# A nanobody against a RelE/ParE family toxin

The target was a RelE/ParE family toxin from a type II toxin-antitoxin system of Brevundimonas. The site lay along its N-terminal strand, V3 to Q9, and the neighbouring helix that carries T28, I31, N32, A35 and A36.

Target sequence: MAVLIVVAQTAAFTAQARAEGMTEAEITTAINIIAANPTGGVSLGGGLYKVRVPREGSGKSGGYRVVTLYVSDNAPVVLLAVLSKSNAANFTPRALAAMKDVAKTLKSGMRP

The binder was a 126-residue nanobody, numbered sequentially along its chain rather than by an antibody scheme.

Starting design: QVQLVESGGGLVQAGGSLRLSCAASGNISSNYTMGWYRQTPGSQRELVATIEYRGGRPAGNTNYVDSVKGRFTISGDNAKNTVYLQMSSLKPEDTAVYYCNLHQKRSDEGVYKYYWGQGTQVTVSS

Predicted complex (target, then binder):
């Protein structure tokens, strides 16, 4: 008897990961971390979490920040966004508001 | 749809050895990754070791967390979907619940399936 966790990338996450130069190995590492601990990041409210992901050759504090949506084990964990510290220290308030709007839309499609 | 059966955990003295087994069954593609994660109370689950399967066979691609390199060996069984974790030179800090994992590499763009076992306790006494 196995517990299934599904992880899904949004087009926005995919584009941002490409823009950041995030390798396939780094993306796999991010998904492994998230799938192992869907609520393990810093809660941003509304089922949103900010997860730190190691960057090759950096200390743990110098990696990527990935924003996820997690509602329950019965719905996919959704990768919404990614940012490296080289681009900004954190997501802007406008970006966070947009992600919360996307999360609200996605949650309305996740019927219990 | 996928079942994972873990075995081999237990109590062992520091410096000792254990072998964990995880048998996978069900609707499994020919390309997937199996591995082991571990977790202590109050901590997040961490990767220990992985092994890739291609065409239903171990592909030889393995990965280990630095703290177990040289002490732990992951291997697969060609005849069945079973992975083993040989743990040697065990230390008290290796004490944890060990979880078998299977994730299918075949994912349509952006969708990945991760299966988790129930876990098996490994306790290393000094």

All structures and outcomes described here were predicted by a model, and none came from an experiment.

In the starting design, the nanobody's CDR3 ran alongside the target strand like an extra strand of a sheet. Binder G110, Y112, Y114 and framework W116 made backbone hydrogen bonds with target Q9, V7, I5 and V3, respectively. Binder framework residues Y37, Q44 and R45 met the target around A36, N37 and G40. Each variant was built on the best design up to that point, called the working design, and compared with it.

## The CDR3 strand opposite target V7 and Q9

The first substitution was Y112K. The binder's tyrosine had paired its backbone with target V7 and rested against I31. This variant scored far below the starting design, and no reliable pose emerged. Lysine may have been a poor fit because it brought a full charge next to the hydrophobic I31.

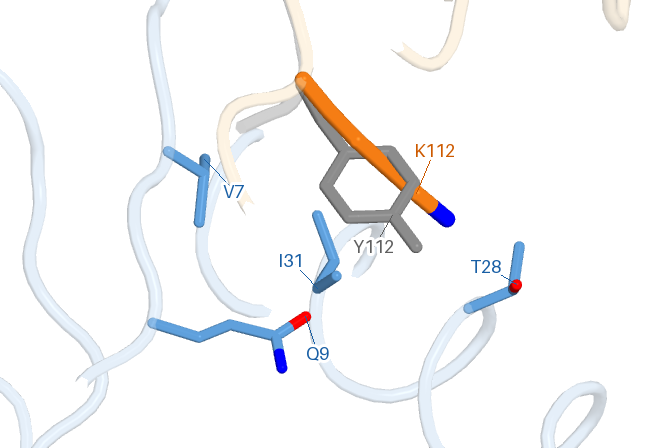
Y112K is shown with target V7, Q9, T28 and I31, with the old side chain gray, the new one orange and target residues blue, as in all close-ups. Only one of the repeated predictions is pictured each time, with dashes for its possible hydrogen bonds; the text counts only contacts that most of the models share.

G110A added a methyl group to a binder residue that had made a backbone hydrogen bond with target Q9. The variant scored below the starting design. Alanine kept that bond and gained nothing else, so the contacts did not explain the drop.

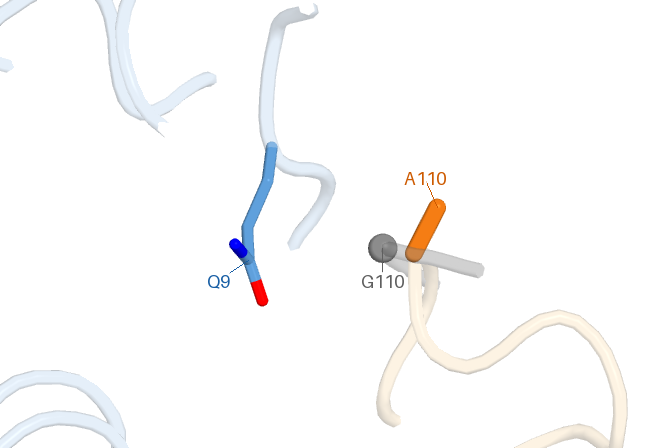
G110A is shown beside target Q9.

G110D placed an acidic side chain on the same backbone partner of target Q9. It scored above the starting design and became the working design. Again the only contact was the backbone bond. Since alanine had not helped, simply replacing a flexible glycine was probably not the reason, and a polar side chain may have suited this end of the strand.

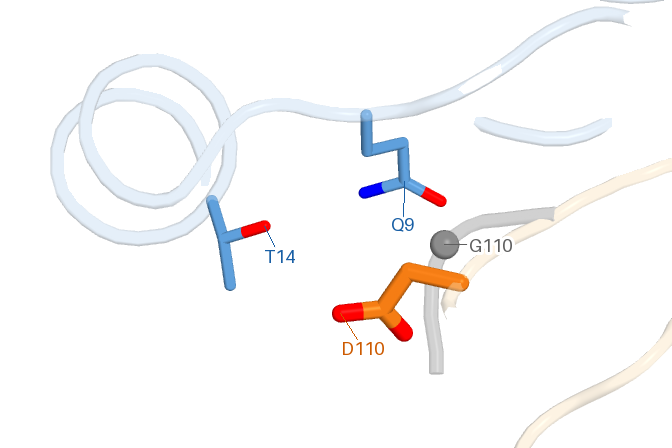
G110D is shown with target Q9 and T14.

## The middle of the strand and the target helix

V111R, Y112H, K113L and Y114H were made together. Binder V111 had only grazed target V6, V7 and A8, Y112 had contacted V7 and I31, and K113 had leaned on L4. Y114 had paired with the I5 backbone, packed against I5, I31, N32 and A35, and hydrogen-bonded to N32. The combination scored above the working design, and all four substitutions were carried forward.

R111 now packed against target V6, while L113 offered target L4 a fully hydrophobic partner. H112 kept the tyrosine's contacts and added a hydrogen bond to Q9. H114 still bonded to I5 and N32, but packed only against N32 and A35. Elsewhere, binder V2 lost a backbone bond with target A2, and binder R45 lost its contact with A36. Better matching of side chains along the strand may have outweighed these losses, but no single substitution could be credited.

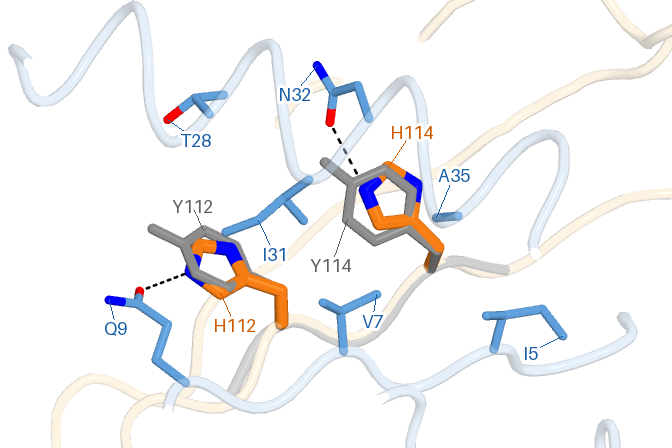
Y114H and Y112H are shown with target I5, V7, Q9, T28, I31, N32 and A35.

Next came D110H with H112Q. Binder D110 had paired with the target Q9 backbone, and H112 had bonded to V7 and Q9 while touching I31. Scoring above the working design, this pair took its place. Both backbone bonds and the I31 contact remained, but Q112 hydrogen-bonded to T28 instead of Q9. Binder R45 returned to target A36, and W116 gained a bond to the A35 backbone. Glutamine's neutral, flexible amide may have helped tie the CDR3 to the helix.

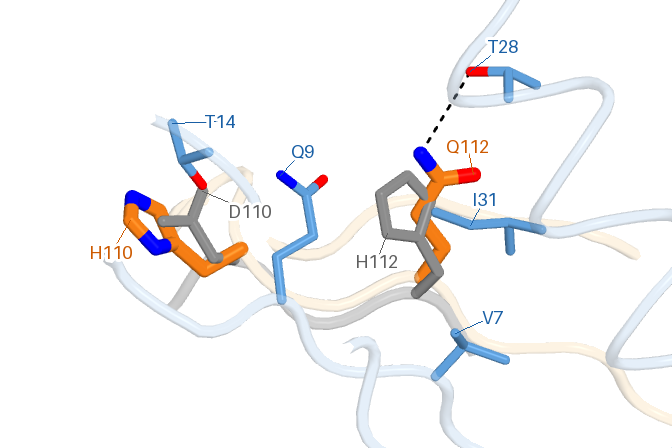
H112Q and D110H are shown with target V7, Q9, T14, T28 and I31.

H110G restored the original glycine where histidine had paired with target Q9. The result scored below the working design. G110 held no lasting contact, and the binder also lost R111 against A8, the Q112 bond to T28 and R45 against A36. Histidine therefore seemed to contribute in this setting, perhaps by steadying the end of the strand.

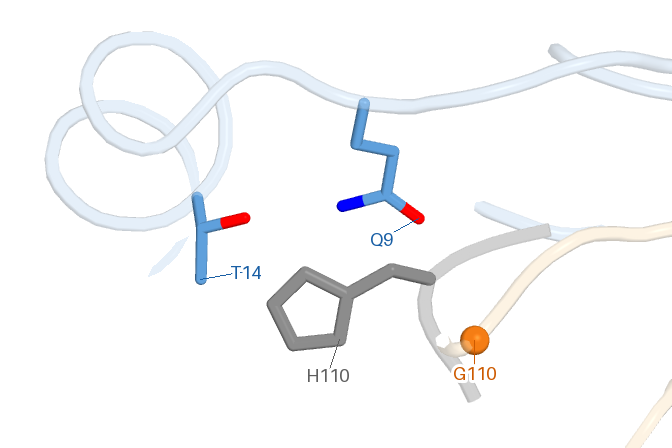
H110G is shown with target Q9 and T14.

## The face over target A2, L4, V6 and A8

Y115V shortened a binder side chain that had covered target A2 and L4. The variant scored far below the working design. Valine only brushed A2, V3 and L4, and the binder's own L4 lost contact with target A2. It was probably too short to fill the space the ring had occupied.

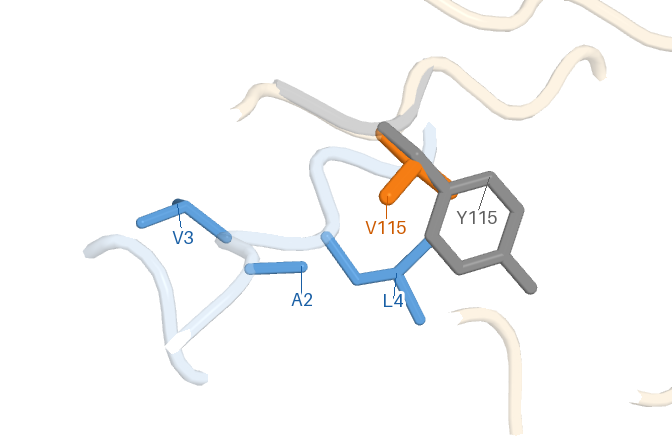
Y115V is shown with target A2, V3 and L4.

K105N, H110T, R111Y and L113V formed the next variant. Binder K105 had scarcely reached target T28, H110 had paired with Q9, R111 had lain across V6 and A8, and L113 had packed against L4. Together they scored far below the working design. The model could not place the binder with confidence, so the cost could not be traced to any one substitution.

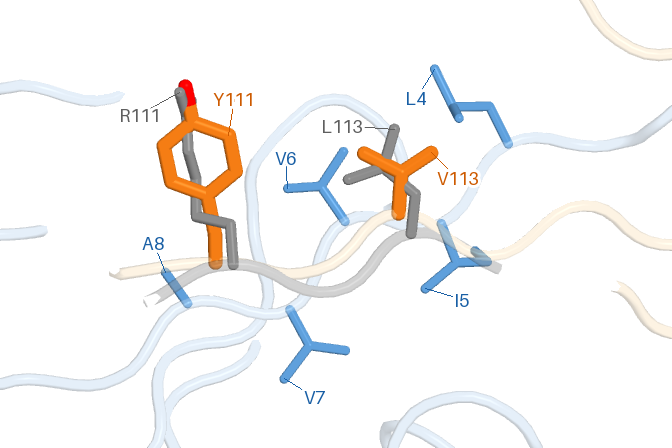
R111Y and L113V are shown with target L4, I5, V6, V7 and A8.

Y115M exchanged the ring over target A2 and L4 for a long, flexible side chain. This scored below the working design, though by less than valine had. Methionine reached both target residues, but binder L4 again lost target A2. Length apparently recovered part of the packing, while a broad ring may have supported the surrounding contacts better.

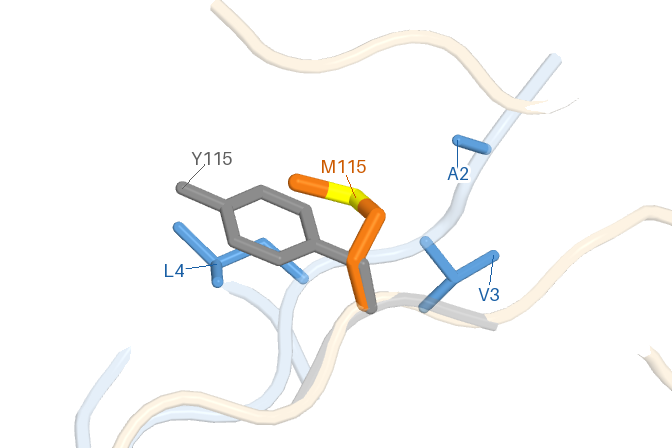
Y115M is shown with target A2, V3 and L4.

R111N and L113F altered the binder residues that had packed against target V6 and A8 and against L4, respectively. The pair scored far below the working design and gave no dependable pose. Asparagine may have been too short, or phenylalanine too bulky, but this variant could not separate the two.

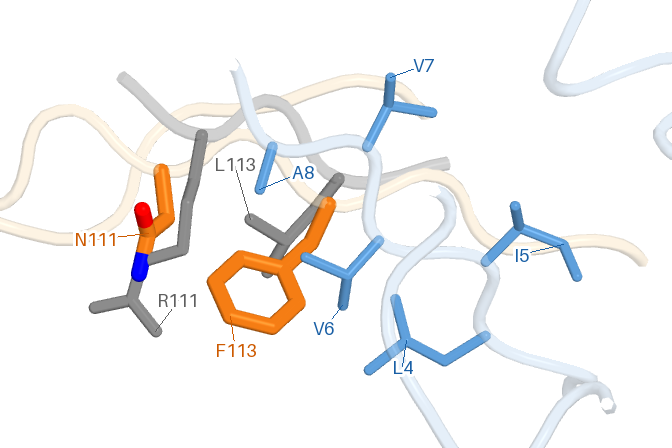
The R111N and L113F variant is laid onto the earlier design's pose, with target L4, I5, V6, V7 and A8.

## Both faces of the CDR3 strand

R111I was combined with Q112E. The binder's arginine had covered target V6 and A8, and its glutamine had bonded to V7 and T28 while packing against I31. This variant scored far below the working design, with its placement uncertain. Glutamate has nearly the shape of glutamine, but it is charged and its side chain cannot normally donate a hydrogen bond. That may have mattered beside T28 and I31, although the arginine was lost too.

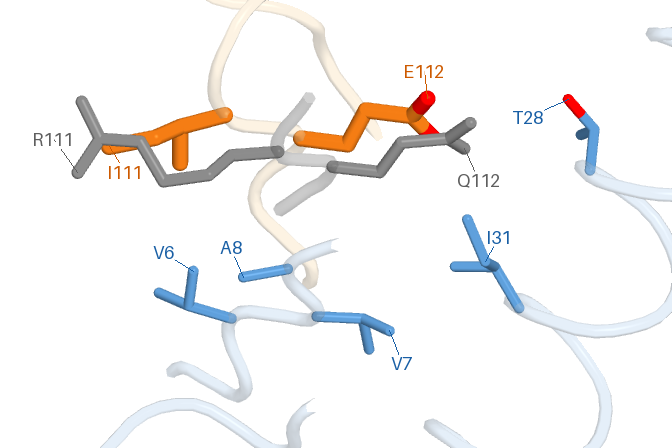
The Q112E and R111I variant is laid onto the earlier design's pose, with target V6, V7, A8, T28 and I31.

R111L and Y115I replaced the binder's contacts with target V6 and A8 and with A2 and L4. They scored far below the working design. The binder adopted a different pose, with L111 against target T10 and I115 against V6. This suggested that the strand had slipped along its partner, perhaps because similar aliphatic side chains did little to specify one alignment.

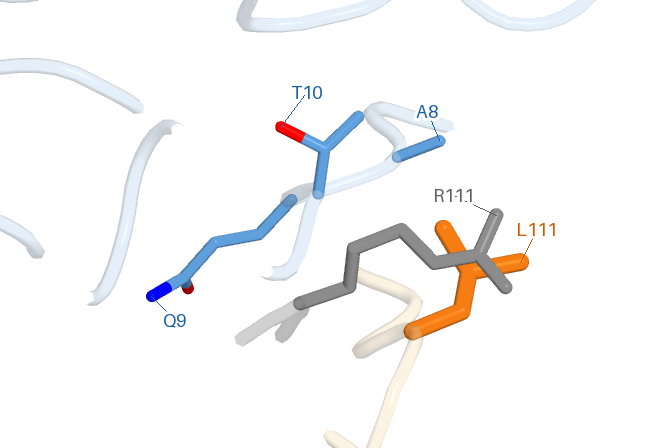
R111L is shown with target A8, Q9 and T10, with the old binder laid onto the new pose.

R111I was then paired with Q112S, again replacing the arginine over target V6 and A8 and the glutamine that met V7, T28 and I31. The variant scored below the working design. I111 made only glancing contact, and S112 kept V7 and I31 but lacked the T28 bond. Binder H110 gained packing against Q9 and a bond to T14, and L113 reached V6, while R45 lost A36 and W116 lost its bond to A35.

This variant differed from the one carrying R111I and Q112E only at position 112, so serine was better tolerated there than glutamate. Together with Y112K, that suggested charge was unwelcome beside target I31.

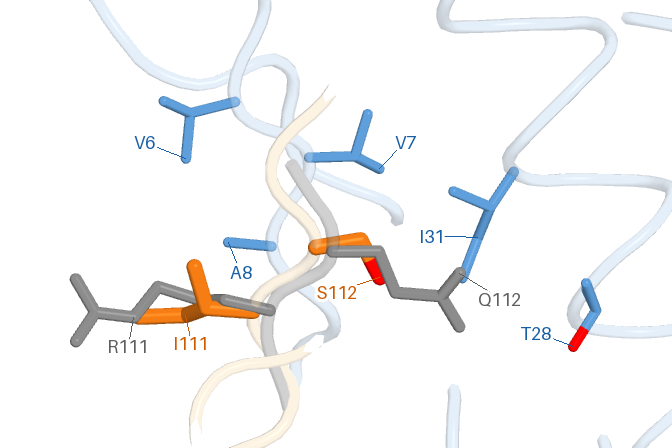
Q112S and R111I are shown with target V6, V7, A8, T28 and I31.

K105H, Q112W, L113I and H114W were introduced together. Binder K105 had been at the fringe of target T28, Q112 had met V7, T28 and I31, L113 had touched L4, and H114 had met I5, N32 and A35. The set scored far below the working design, and no pose could be trusted. Two tryptophans facing the helix may have crowded it, though neither was tested alone.

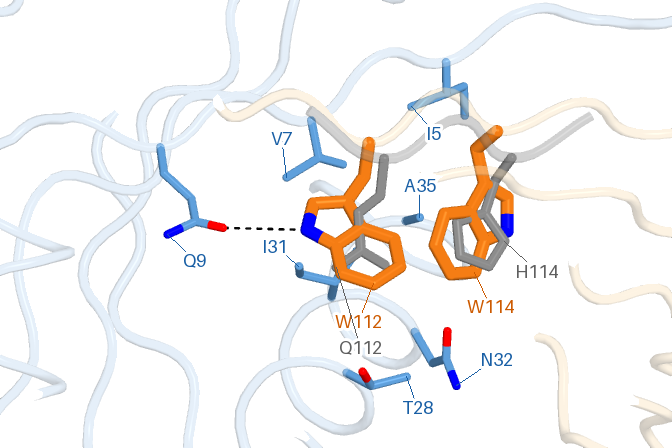
H114W and Q112W are shown with target I5, V7, Q9, T28, I31, N32 and A35.

## The edges of the interface

H103Y and Y115S changed a binder histidine that had just skimmed target T28 and N32 and the tyrosine over A2 and L4. This pair scored far below the working design and had no convincing placement. A cost from the small, polar serine would fit the other results at 115, but the share of H103Y remained unknown.

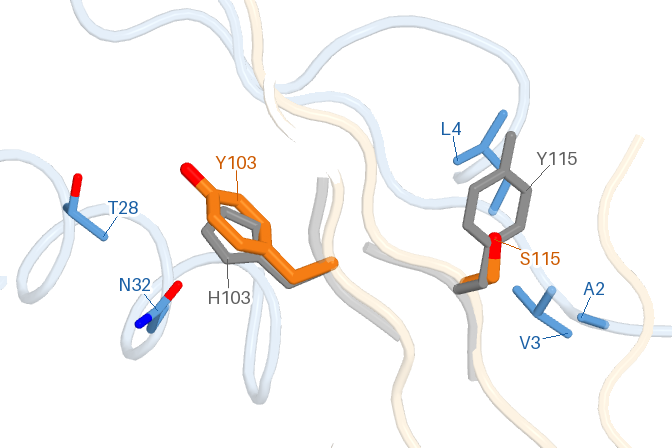
The H103Y and Y115S variant is laid onto the earlier design's pose, with target A2, V3, L4, T28 and N32.

E109M removed a charge from a binder residue that had made only slight contact with target Q9. It scored about level with the working design and was not kept. Methionine merely grazed Q9 and E24, so this position probably lay too far out to matter much.

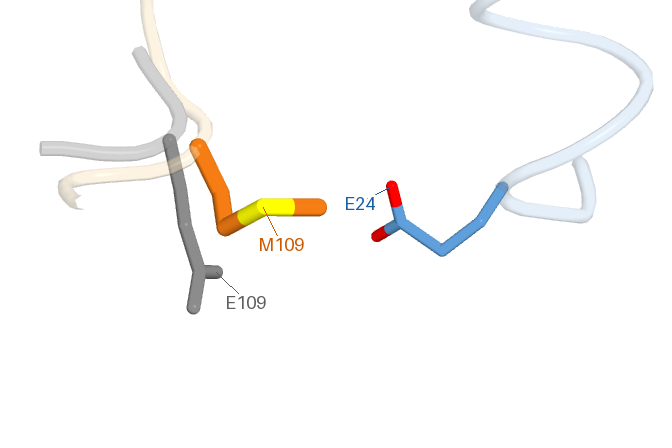
E109M is shown with target E24.

R111Y and Y115I replaced the arginine over target V6 and A8 and the tyrosine over A2 and L4. The variant scored far below the working design. Y111 preserved both of arginine's contacts, but I115 reached only L4. Binder L4 also lost target A2, while Q118 gained contact with M1. Uncovering A2 was a plausible cause, as with Y115V, though a cost from R111Y could not be excluded.

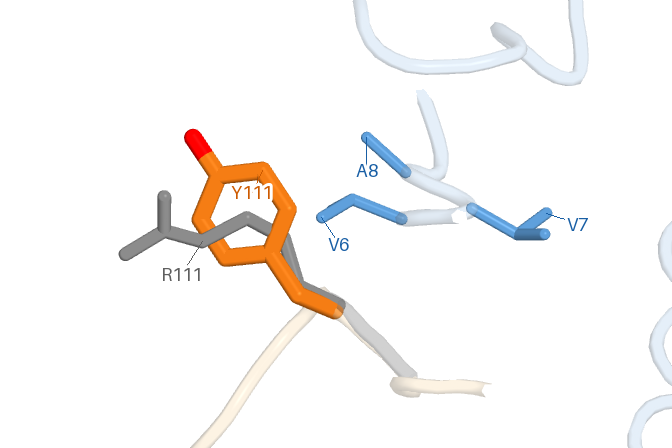
R111Y is shown with target V6, A8 and the intervening V7.

## The interface as a whole

The best design overall was the one reached with D110H and H112Q. Relative to the start, it carried G110H, V111R, Y112Q, K113L and Y114H. It scored far above the starting design, and its interface was predicted with confidence.

Final design: QVQLVESGGGLVQAGGSLRLSCAASGNISSNYTMGWYRQTPGSQRELVATIEYRGGRPAGNTNYVDSVKGRFTISGDNAKNTVYLQMSSLKPEDTAVYYCNLHQKRSDEHRQLHYWGQGTQVTVSS

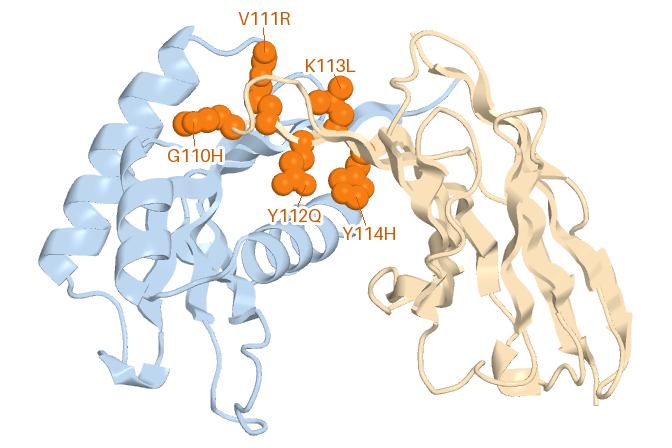
The final complex is shown with the target pale blue, the binder pale orange and side chains that differ from the start as orange spheres.

The predictions favored a binder that extended the target's sheet, with the backbones of positions 110, 112, 114 and 116 paired to target Q9, V7, I5 and V3. Toward the helix, they favored neutral side chains able to both pack and hydrogen-bond: Q112 at T28 and I31, and H114 at N32 and A35, alongside the unchanged W116 at A35 and A36. At 110, histidine or aspartate was preferred to glycine. Binder framework L4, Y37, Q44 and R45 supplied further contacts but were never varied.

On the other face, the predictions favored the long R111 across target V6 and A8, the hydrophobic L113 against L4, and the aromatic Y115 over A2 and L4. The evidence was clearest for Y115, since 111 and 113 were only ever changed alongside other positions. The predictions argued against charge at 112, alanine at 110, and giving up the ring at 115, especially for a short or β-branched side chain.